# FliJ minibinder: what each swap did at the interface

The target is FliJ, a protein of the bacterial flagellar export machinery, here from a member of the Spongiibacteraceae.

Target sequence: MKKSQRMNSVVQLADKAERQQAERFSKSQQYCDNQRRKLEELQQYYQEYNASAAAPGSSMDLQRLQETRHFMSKLAHAISLQKDQLRQAESNMSKERGQWLSSRQRSMSMEKLKERYQDDERCEENRREQFVSDDMSAQRFFWAARTAESMA

The binder is a 71-residue minibinder, and the first template was this sequence.

Starting design: MSSSEFARELLREFRRFVRRNPGDREEARRVLIEFLIRFLRHLRRRRRRGDGDDDEDAAGLAEFARAFREL

Folding the sequences together gives this model.
């Protein structure tokens, strides 16, 4: 069996591992995007409440104003917690990206090694074919030279 | 359903989750944030329909503030 053929299973396994890591990275990106959207939504609610409380036509007594400030404090705390969740999601995504890039490098290295073996095998076959062709051309030249001498 | 009733229903479900999963505070916080987002969406929908009620909204928000304090 040729070296390039023996490499087929190695390349296949490396490619499969890379595709599995790519899927893990993609899922971590989706989770990170979801956590980012949750944070943005909480921040939008915070802005809406803040703007509503500050509106000139707002009819708000002292008790309602104090309740709004208390809730805004709790909403800010929820935003802080969601920021921590996003940071954790980003850290995990960075880890998954690194693992994927390592598996991709391995996959490319195995493919390059297989290609090198294929090139070596192709060069050896071409050398063998050129030798046969050169031998045939030498035989034809030999007969042609003998024919030209007899005509003379 | 009123905003305060919806808040109490969500927090009843949240407390049921906490009883089933004791000792996992980080997960409880994540779930409580999820329920808070559901509640805020409900408030936004009611205000857009013209069904908003500031007193009910404040009562529901107070329920969530209490739940965060208990974690």
């Amino acid at each position: 069996m040729k070296k390039s053929q023996r490499m087929n299973s190695v390349v296949q396994l490396a490619d499969k591992a890379e595709r599995q890591q790519a899927e893990r990275f993609s899922k971590s990106q989706q989770y990170c995007d979801n956590q980012r959207r949750k944070l943005e939504e909480l921040q939008q609610y915070y802005q809406e409440y803040n703007a509503s409380a500050a509106a000139p036509g707002s009819s708000m007594d002292l008790q309602r104003l104090q309740e709004t400030r208390h809730f805004m404090s709790k909403l800010a705390h929820a935003i802080s917690l969601q920021k921590d969740q996003l940071r954790q999601a980003e850290s995990n995504m960075s880890k998954e990206r690194g693992q994927w890039l390592s598996s991709r490098q391995r996959s490319m290295s195995m493919e390059k090694l297989k290609e090198r073996y294929q090139d070596d095998e192709r060069c050896e076959e071409n050398r063998r074919e050129q030798f046969v062709s050169d031998d045939m051309s030498a035989q034809r030249f030999f007969w042609a030279a003998r024919t030209a001498e007899s005509m003379a | 359903m009123s905003s305060s009733e919806f808040a109490r229903e969500l927090l009843r479900e949240f407390r049921r989750f906490v009883r089933r999963n004791p000792g996992d505070r980080e997960e409880a916080r994540r779930v409580l944030i999820e329920f808070l987002i559901r509640f805020l969406r409900h408030l936004r929908r009611r205000r857009r329909r013209g069904d908003g009620d500031d007193d009910e909204d404040a009562a529901g928000l107070a329920e969530f503030a209490r739940a965060f304090r208990e974690l």

The site lies on two target helices. Y45, Y49 and F71 give it an aromatic patch, L42, L75, A78 and L81 a greasy stretch, and K38, R64, K74, E41, E48 and E67 a scatter of charges. Binder helix 2 supplied most of the contacts, with I33, I37 and L40 on the greasy and aromatic parts and E34, R41, R44 and R47 pairing with charges. Helix 3 added D54 and D55 at R64, L61 on Y49 and F71, A65 on K74 and F68 on L81.

Structures and effects alike were worked out by computer from modelled interfaces; nothing was measured at the bench.

## 1. L43I/D54S

This variant changed L43 on helix 2 and D54 at the start of helix 3. The target was predicted to associate with it about as readily as with the template, which stayed in place. Position 43 only grazed the target's Y49, before and after. D54 had formed a salt bridge with the target's R64, while S54 made only slight contact there. Serine has no charge to offer, but the binder's D55 still paired with R64, which may be why the loss cost little.

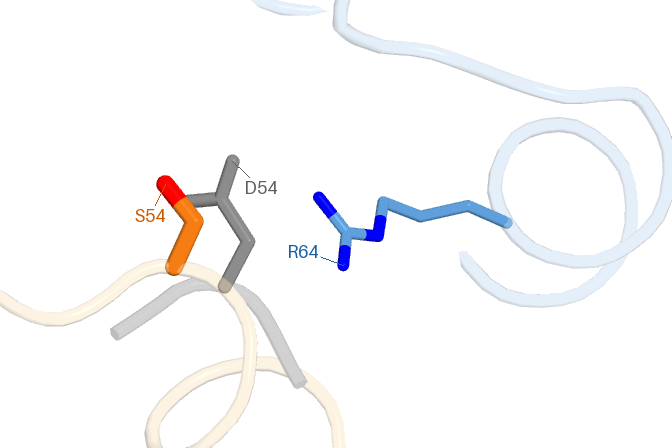
Close-up of D54S near target residue R64, with the old side chain in gray, the new one in orange and the target in blue. Only one of the repeated predictions is pictured each time, with dashes for its possible hydrogen bonds; the discussion ignores those that don't recur across predictions.

## 2. E34I/L43M

Both swaps sat on helix 2. The binder with E34I/L43M was predicted to bind far less avidly than the template, which was kept. E34 had paired with the target's K38, and L43 had only grazed Y49. The variant gave no reliable modelled complex, so its new contacts are unknown. A likely factor is that isoleucine cannot answer the charge of K38, though the two swaps were not separated.

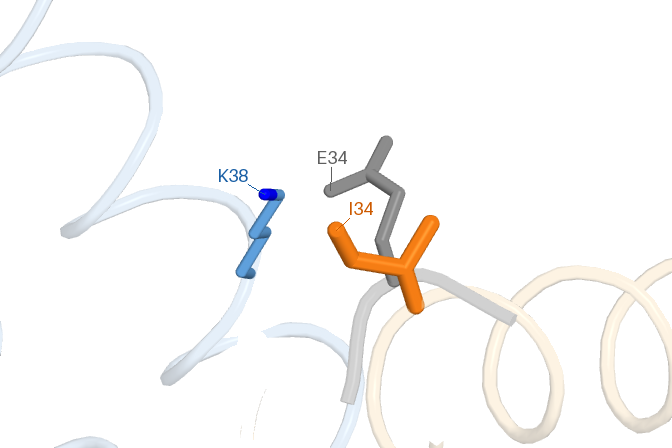
Close-up of E34I beside target residue K38.

## 3. R44L/F68D

R44 lay late on helix 2 and F68 on helix 3. In the modelling, this pair appeared to compromise binding severely, and the template did not change. R44 had packed on the target's Y45 and formed a salt bridge with E48; F68 had packed on L81. No dependable complex was predicted for the variant. Each swap mismatched its surroundings, with leucine giving up a charge near E48 and aspartate putting one beside a greasy leucine, so either or both may be to blame.

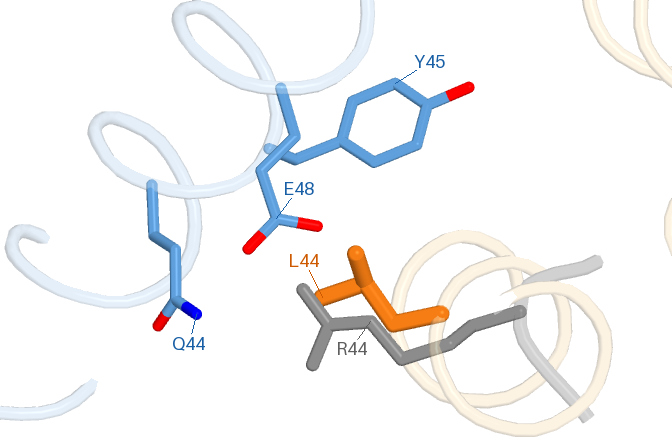
Close-up of R44L near target residues Y45 and E48.

## 4. E26I/L40S

These swaps fell at the start and middle of helix 2. Their predicted effect on binding was strongly negative, and the template was retained. E26 had only brushed the target's Q85, whereas L40 had packed on Y45. The modelled complex was again unreliable. Small, polar serine is a poor substitute for leucine against an aromatic ring, which probably contributed, although E26I was never tested alone.

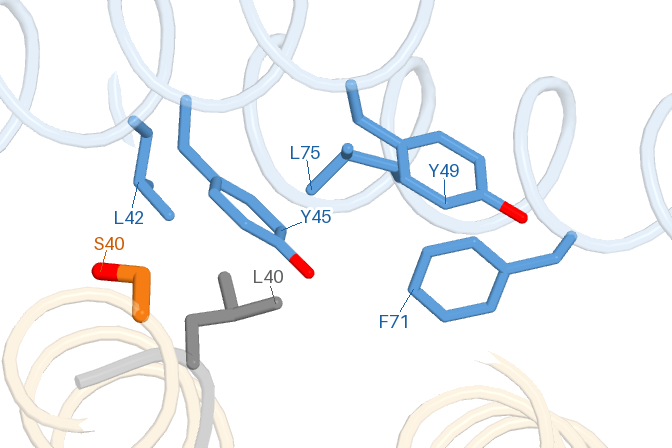
Close-up of L40S among target residues Y45, Y49 and F71.

## 5. I33L/L43I

Both swaps were on helix 2. This variant was predicted to stick to the target worse than the template, which carried on unchanged. L33 packed on the target's A78 where I33 had packed on L81, and I43 lost even the faint touch on Y49. On helix 3, A65 no longer reached K74 and F68 no longer reached L81. L43I had been tolerated in an earlier pair, so suspicion falls on I33L: the differently branched side chain may have unsettled the packing.

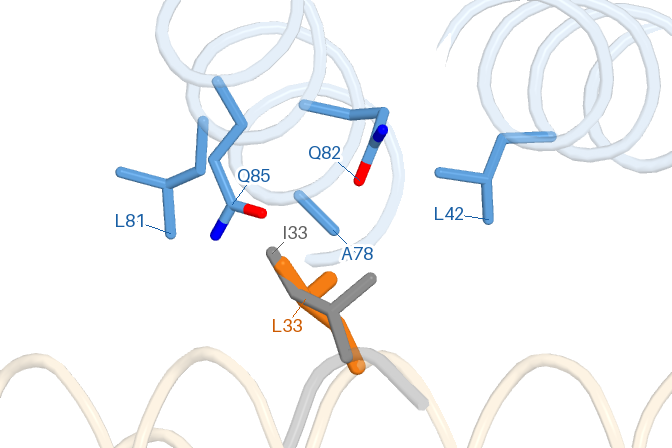
Close-up of I33L near target residues A78, L81 and Q82.

## 6. L36V/L40A

Consider L36V/L40A, two trims on helix 2. Relative to the template, the predicted affinity was lowered by a wide margin, and the template stood. L36 had lightly touched the target's L42, L75 and A78, and L40 had packed on Y45. No trustworthy complex was modelled. Both replacements were smaller, so lost greasy surface is a reasonable suspect, with the share of each swap unknown.

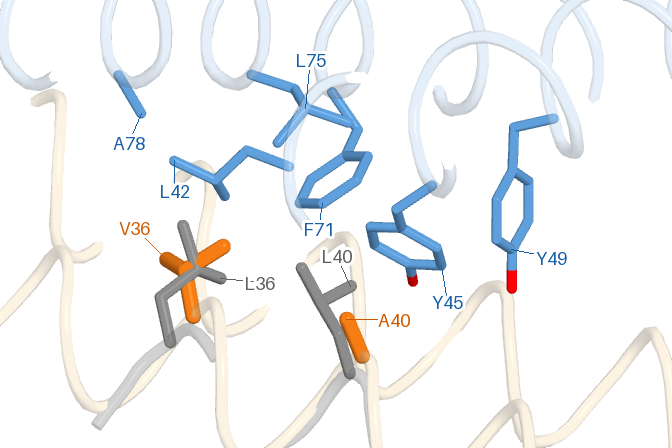
Close-up of L36V and L40A near target residues L42, Y45, L75 and A78.

## 7. L40V/D54I

One swap was in the middle of helix 2, the other at the start of helix 3. The target was predicted to associate less readily with this variant than with the template, which was kept. V40 still packed on the target's Y45, but I54 gave up the salt bridge with R64 and made only slight contact with M60. The whole pose shifted, bringing the binder's L43 and L61 onto Y45. D54S had also lost the R64 pairing without a clear penalty, so the contacts do not settle the cause.

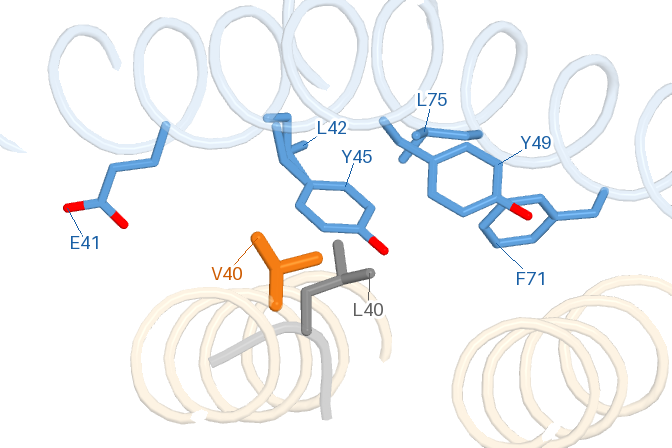
Close-up of L40V near target residues Y45, Y49 and F71.

## 8. E34D/I37L

These neighbouring swaps lay one turn apart on helix 2. The binder carrying them was predicted to bind more avidly than the template, and it became the new template. D34 kept the salt bridge with the target's K38. L37 packed on K38 and L42, as I37 had, and also on E41 and Y45. L40 gained packing on Y49, while F68 lost L81. The broader reach of L37 may explain the gain, but E34D came with it.

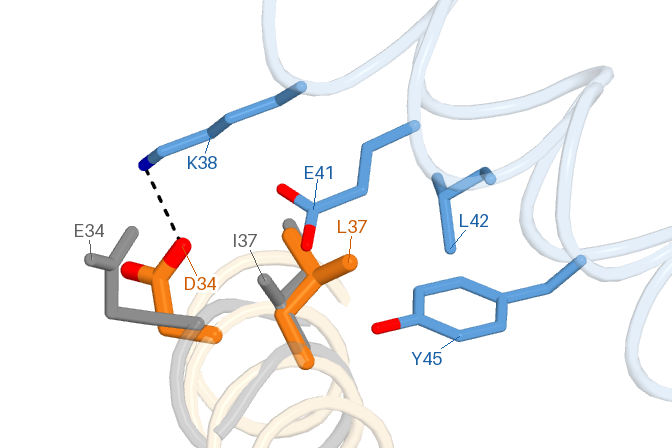
Close-up of E34D and I37L near target residues K38, E41, L42 and Y45.

## 9. D34K/L61Y

Position 34 was on helix 2 and position 61 on helix 3. Together the swaps appeared, in the modelling, to compromise binding badly, and the template remained. D34 had paired with the target's K38, and L61 had packed on Y49 and F71. No reliable complex emerged. Lysine would set like charge against K38, a plausible reason for the drop, while the part played by the bulkier tyrosine is unclear.

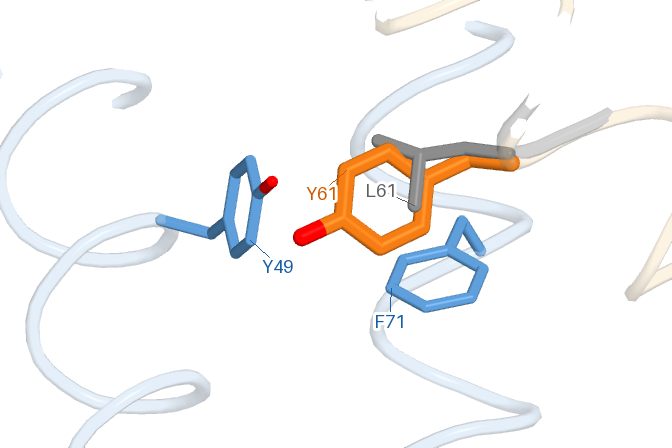
Close-up of L61Y near target residues Y49 and F71, with the variant laid onto the earlier design's pose.

## 10. L43V/L61M

This variant paired a helix 2 swap with a helix 3 swap. Its predicted effect on binding was positive, and it became the template. The swapped positions kept their contacts: V43 still grazed the target's Y49, and M61 still packed on Y49 and F71. Elsewhere, I33 gained packing on Q82 and L40 on F71. The direct contacts of the new side chains do not explain the improvement, which may lie in those small resettlings.

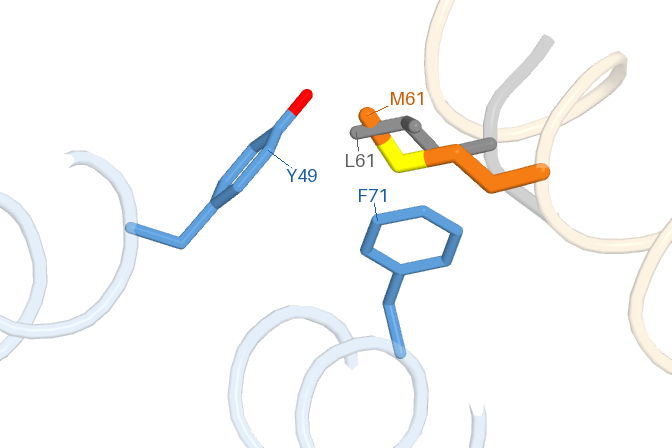
Close-up of L61M near target residues Y49 and F71.

## 11. D34Q/L36I

Both swaps were on helix 2. The variant was predicted to stick to the target worse than the template, which was kept. Q34 packed on the target's K38 but lost the salt bridge, and I36 only lightly touched F71 and L75, where L36 had packed on F71. Helix 3 gained contacts through A58, F64 and F68, yet A65 lost K74 and I33 lost Q82. The missing charge at position 34 is one likely reason.

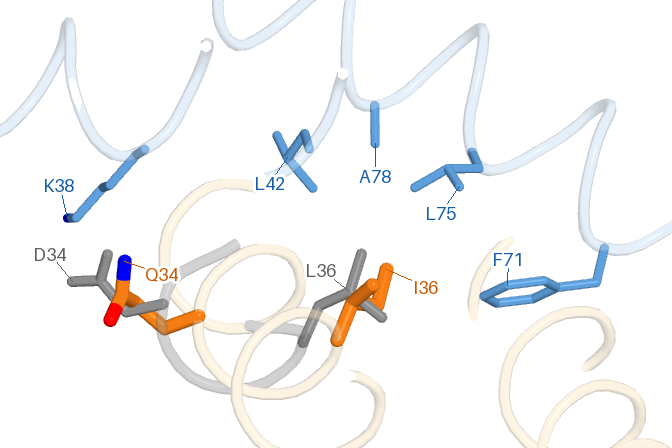
Close-up of D34Q and L36I near target residues K38, F71 and L75.

## 12. D34R/L37Y

Consider D34R/L37Y, again on helix 2. Its predicted affinity was far lower than the template's, and the template stayed. D34 had paired with the target's K38, and L37 had packed across K38, E41, L42 and Y45. The model offered no dependable complex. Arginine facing K38 would bring like charges together, which probably hurt; the effect of the larger, aromatic tyrosine cannot be separated from it.

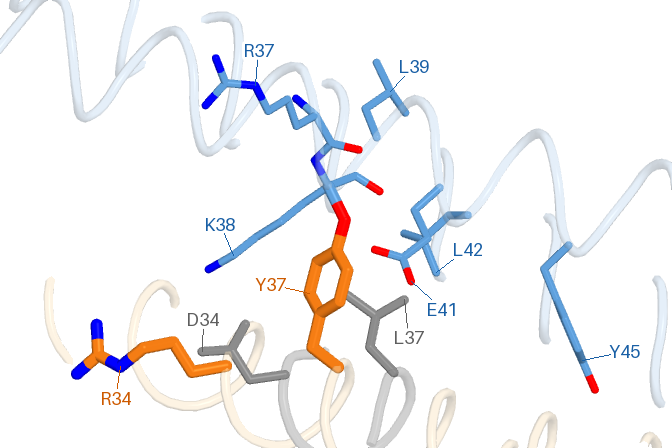
Close-up of D34R and L37Y near target residues K38, E41, L42 and Y45.

## 13. L37I/R44T

These swaps sat in the middle and later part of helix 2. The target was predicted to associate less readily with this variant than with the template, which did not change. I37 kept the target's K38, E41 and L42 but lost Y45. T44 only grazed Y45 and E48, and the backbone hydrogen bond from the binder's R41 to Y45 disappeared. Uncharged threonine cannot replace arginine's salt bridge with E48, a likely part of the cost.

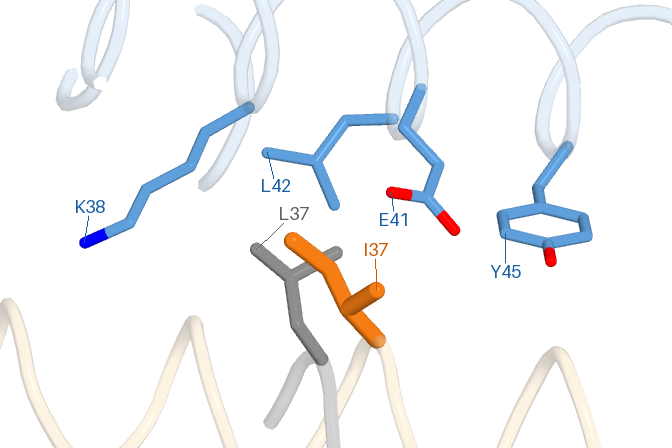
Close-up of L37I near target residues K38, E41, L42 and Y45.

## 14. R30F/D34Q

These swaps lay one turn apart on helix 2. The binder with both was predicted to bind far less avidly than the template, which was retained. F30 packed on the target's L81 and Q85 but lost R30's hydrogen bond to Q85. Q34 hydrogen-bonded to K38 in place of the salt bridge. I33 exchanged Q82 for A78, and A65 lost K74. Losing the negative charge opposite K38 may have mattered, but the contacts do not account for so large a drop.

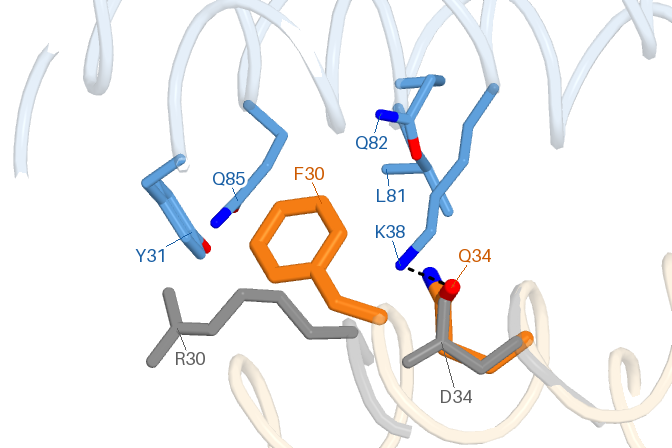
Close-up of R30F and D34Q near target residues K38, L81 and Q85.

## 15. M61N/R69E

Both swaps were on helix 3. In the modelling they appeared to boost binding, and the variant became the template. N61 hydrogen-bonded to the target's Y49 and still packed on F71. R69 had sat close to K74 with like charge; E69 formed a salt bridge with K74 and a hydrogen bond to H70. A58 also gained packing on R64. Turning a repulsion into an attraction at K74 is a plausible source of the gain, though M61N may have shared in it.

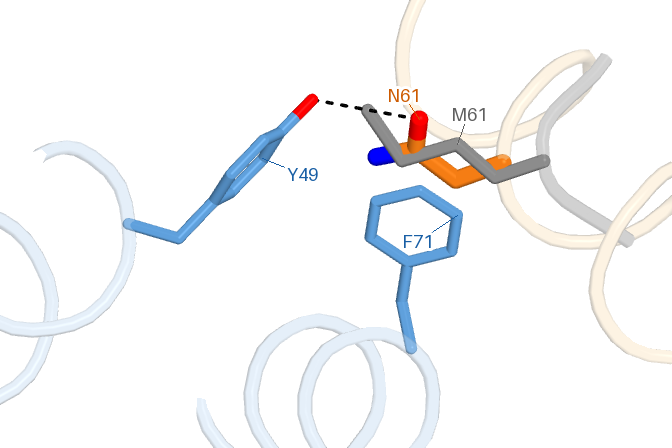
Close-up of M61N near target residues Y49 and F71.

## 16. R30I/A58E

One swap was early on helix 2, the other on helix 3. Their predicted effect was roughly neutral, and the template held. I30 packed on the target's L81 and Q85 but lost the hydrogen bond to Q85. E58 gained a salt bridge with R64 while sitting near E67, which carries the same charge. That attraction and repulsion may have largely offset each other.

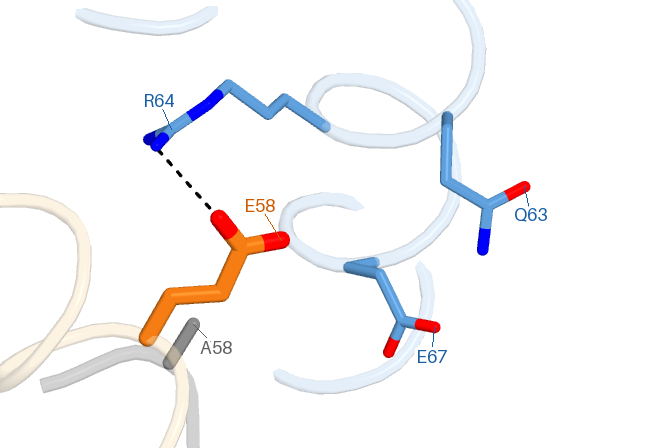
Close-up of A58E near target residues R64 and E67.

## 17. L40V/A58V

This variant joined a helix 2 swap to a helix 3 swap. It was predicted to stick to the target about as well as the template, which was kept. V40 held the target's Y45 but lost Y49 and F71, while V58 kept its packing on R64. N61 gained a hydrogen bond to Y45, and L36 gained packing on L42, but E26 and R30 both lost hydrogen bonds to Q85. These gains may have balanced the smaller side chain at position 40.

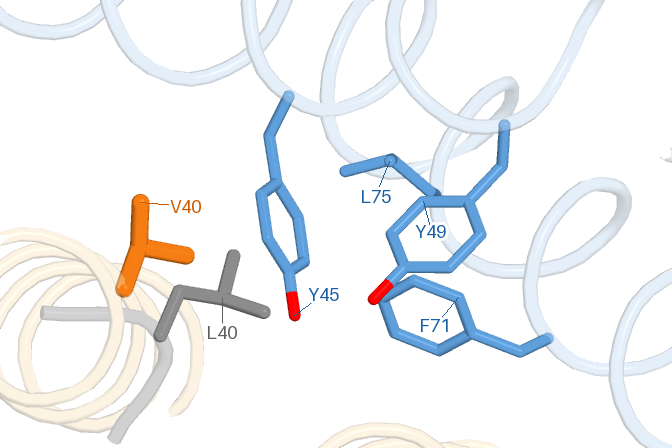
Close-up of L40V near target residues Y45, Y49 and F71.

## 18. D55E/A58S

Consider D55E/A58S, both on helix 3. Relative to the template, the predicted affinity was neither clearly raised nor lowered, and the template stayed. E55 lost the salt bridge D55 had made with the target's R64, despite keeping the charge. S58 exchanged packing on R64 for a hydrogen bond to E67, which may have made up for some of the loss.

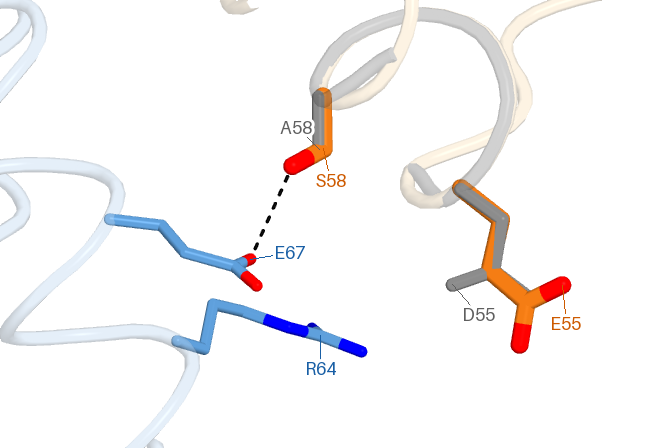
Close-up of D55E and A58S near target residues R64 and E67.

## 19. D54P/N61R

These swaps were on helix 3. The target was predicted to associate with the variant about as readily as with the template, which was left unchanged. P54 only grazed the target's R64, losing D54's backbone hydrogen bond. R61 packed on Y49 and F71 but sat near the like-charged R64. E69 lost its salt bridge with K74, while L40 gained a backbone hydrogen bond to Y45. Gains and losses appeared to cancel.

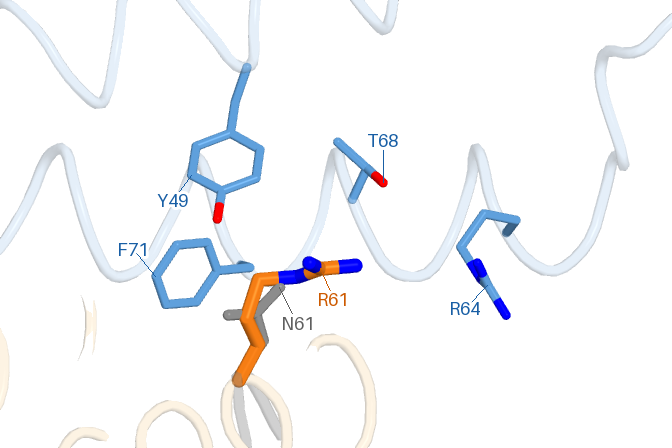
Close-up of N61R near target residues Y49, R64 and F71.

## The resulting design

The best design overall was the M61N/R69E variant. It differed from the start by E34D, I37L, L43V, L61N and R69E, and was predicted to bind far better.

Final design: MSSSEFARELLREFRRFVRRNPGDREEARRVLIDFLLRFLRHVRRRRRRGDGDDDEDAAGNAEFARAFEEL

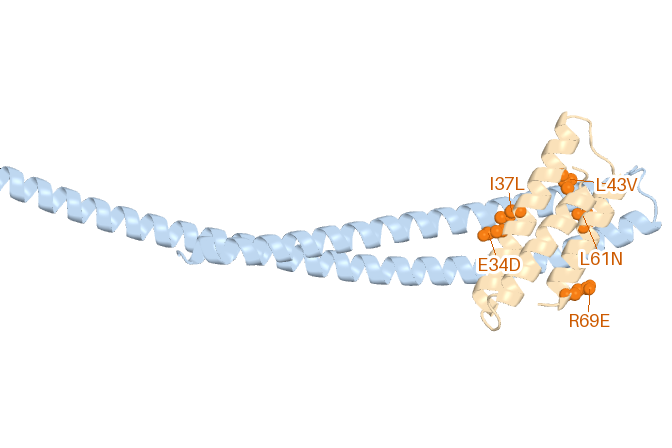
The whole final complex, with the target in pale blue, the binder in pale orange and the side chains that differ from the start as orange spheres.

## What this target wants from a binder

The predictions favor an acid at binder position 34, facing the target's K38. Neutral or basic replacements all came in variants that ranked lower, though always with a second swap. Along the same helix they favor leucine at 36, 37 and 40 against the target's greasy and aromatic residues, and isoleucine at 33. Position 40 accepted valine in one pair but not another; the pairs with alanine or serine there fared much worse. Arginine at 44 suits Y45 and E48, and both pairs that removed it lost ground.

On helix 3, glutamate at 69 suits K74 better on charge than arginine did, although losing that salt bridge in one variant brought no clear penalty. Position 61 worked with methionine, asparagine or arginine near Y49 and F71, while tyrosine appeared only in a failed pair. Phenylalanine at 68 is the safer choice over aspartate.

Other places looked forgiving. Position 58 took several side chains, and single contacts to R64 from 54 or 55 could be lost without a clear cost. The main things to avoid are positive charge facing K38, polar or much smaller side chains at the aromatic patch, and the loss of arginine near E48. Because the swaps were made in pairs, these are leanings rather than rules.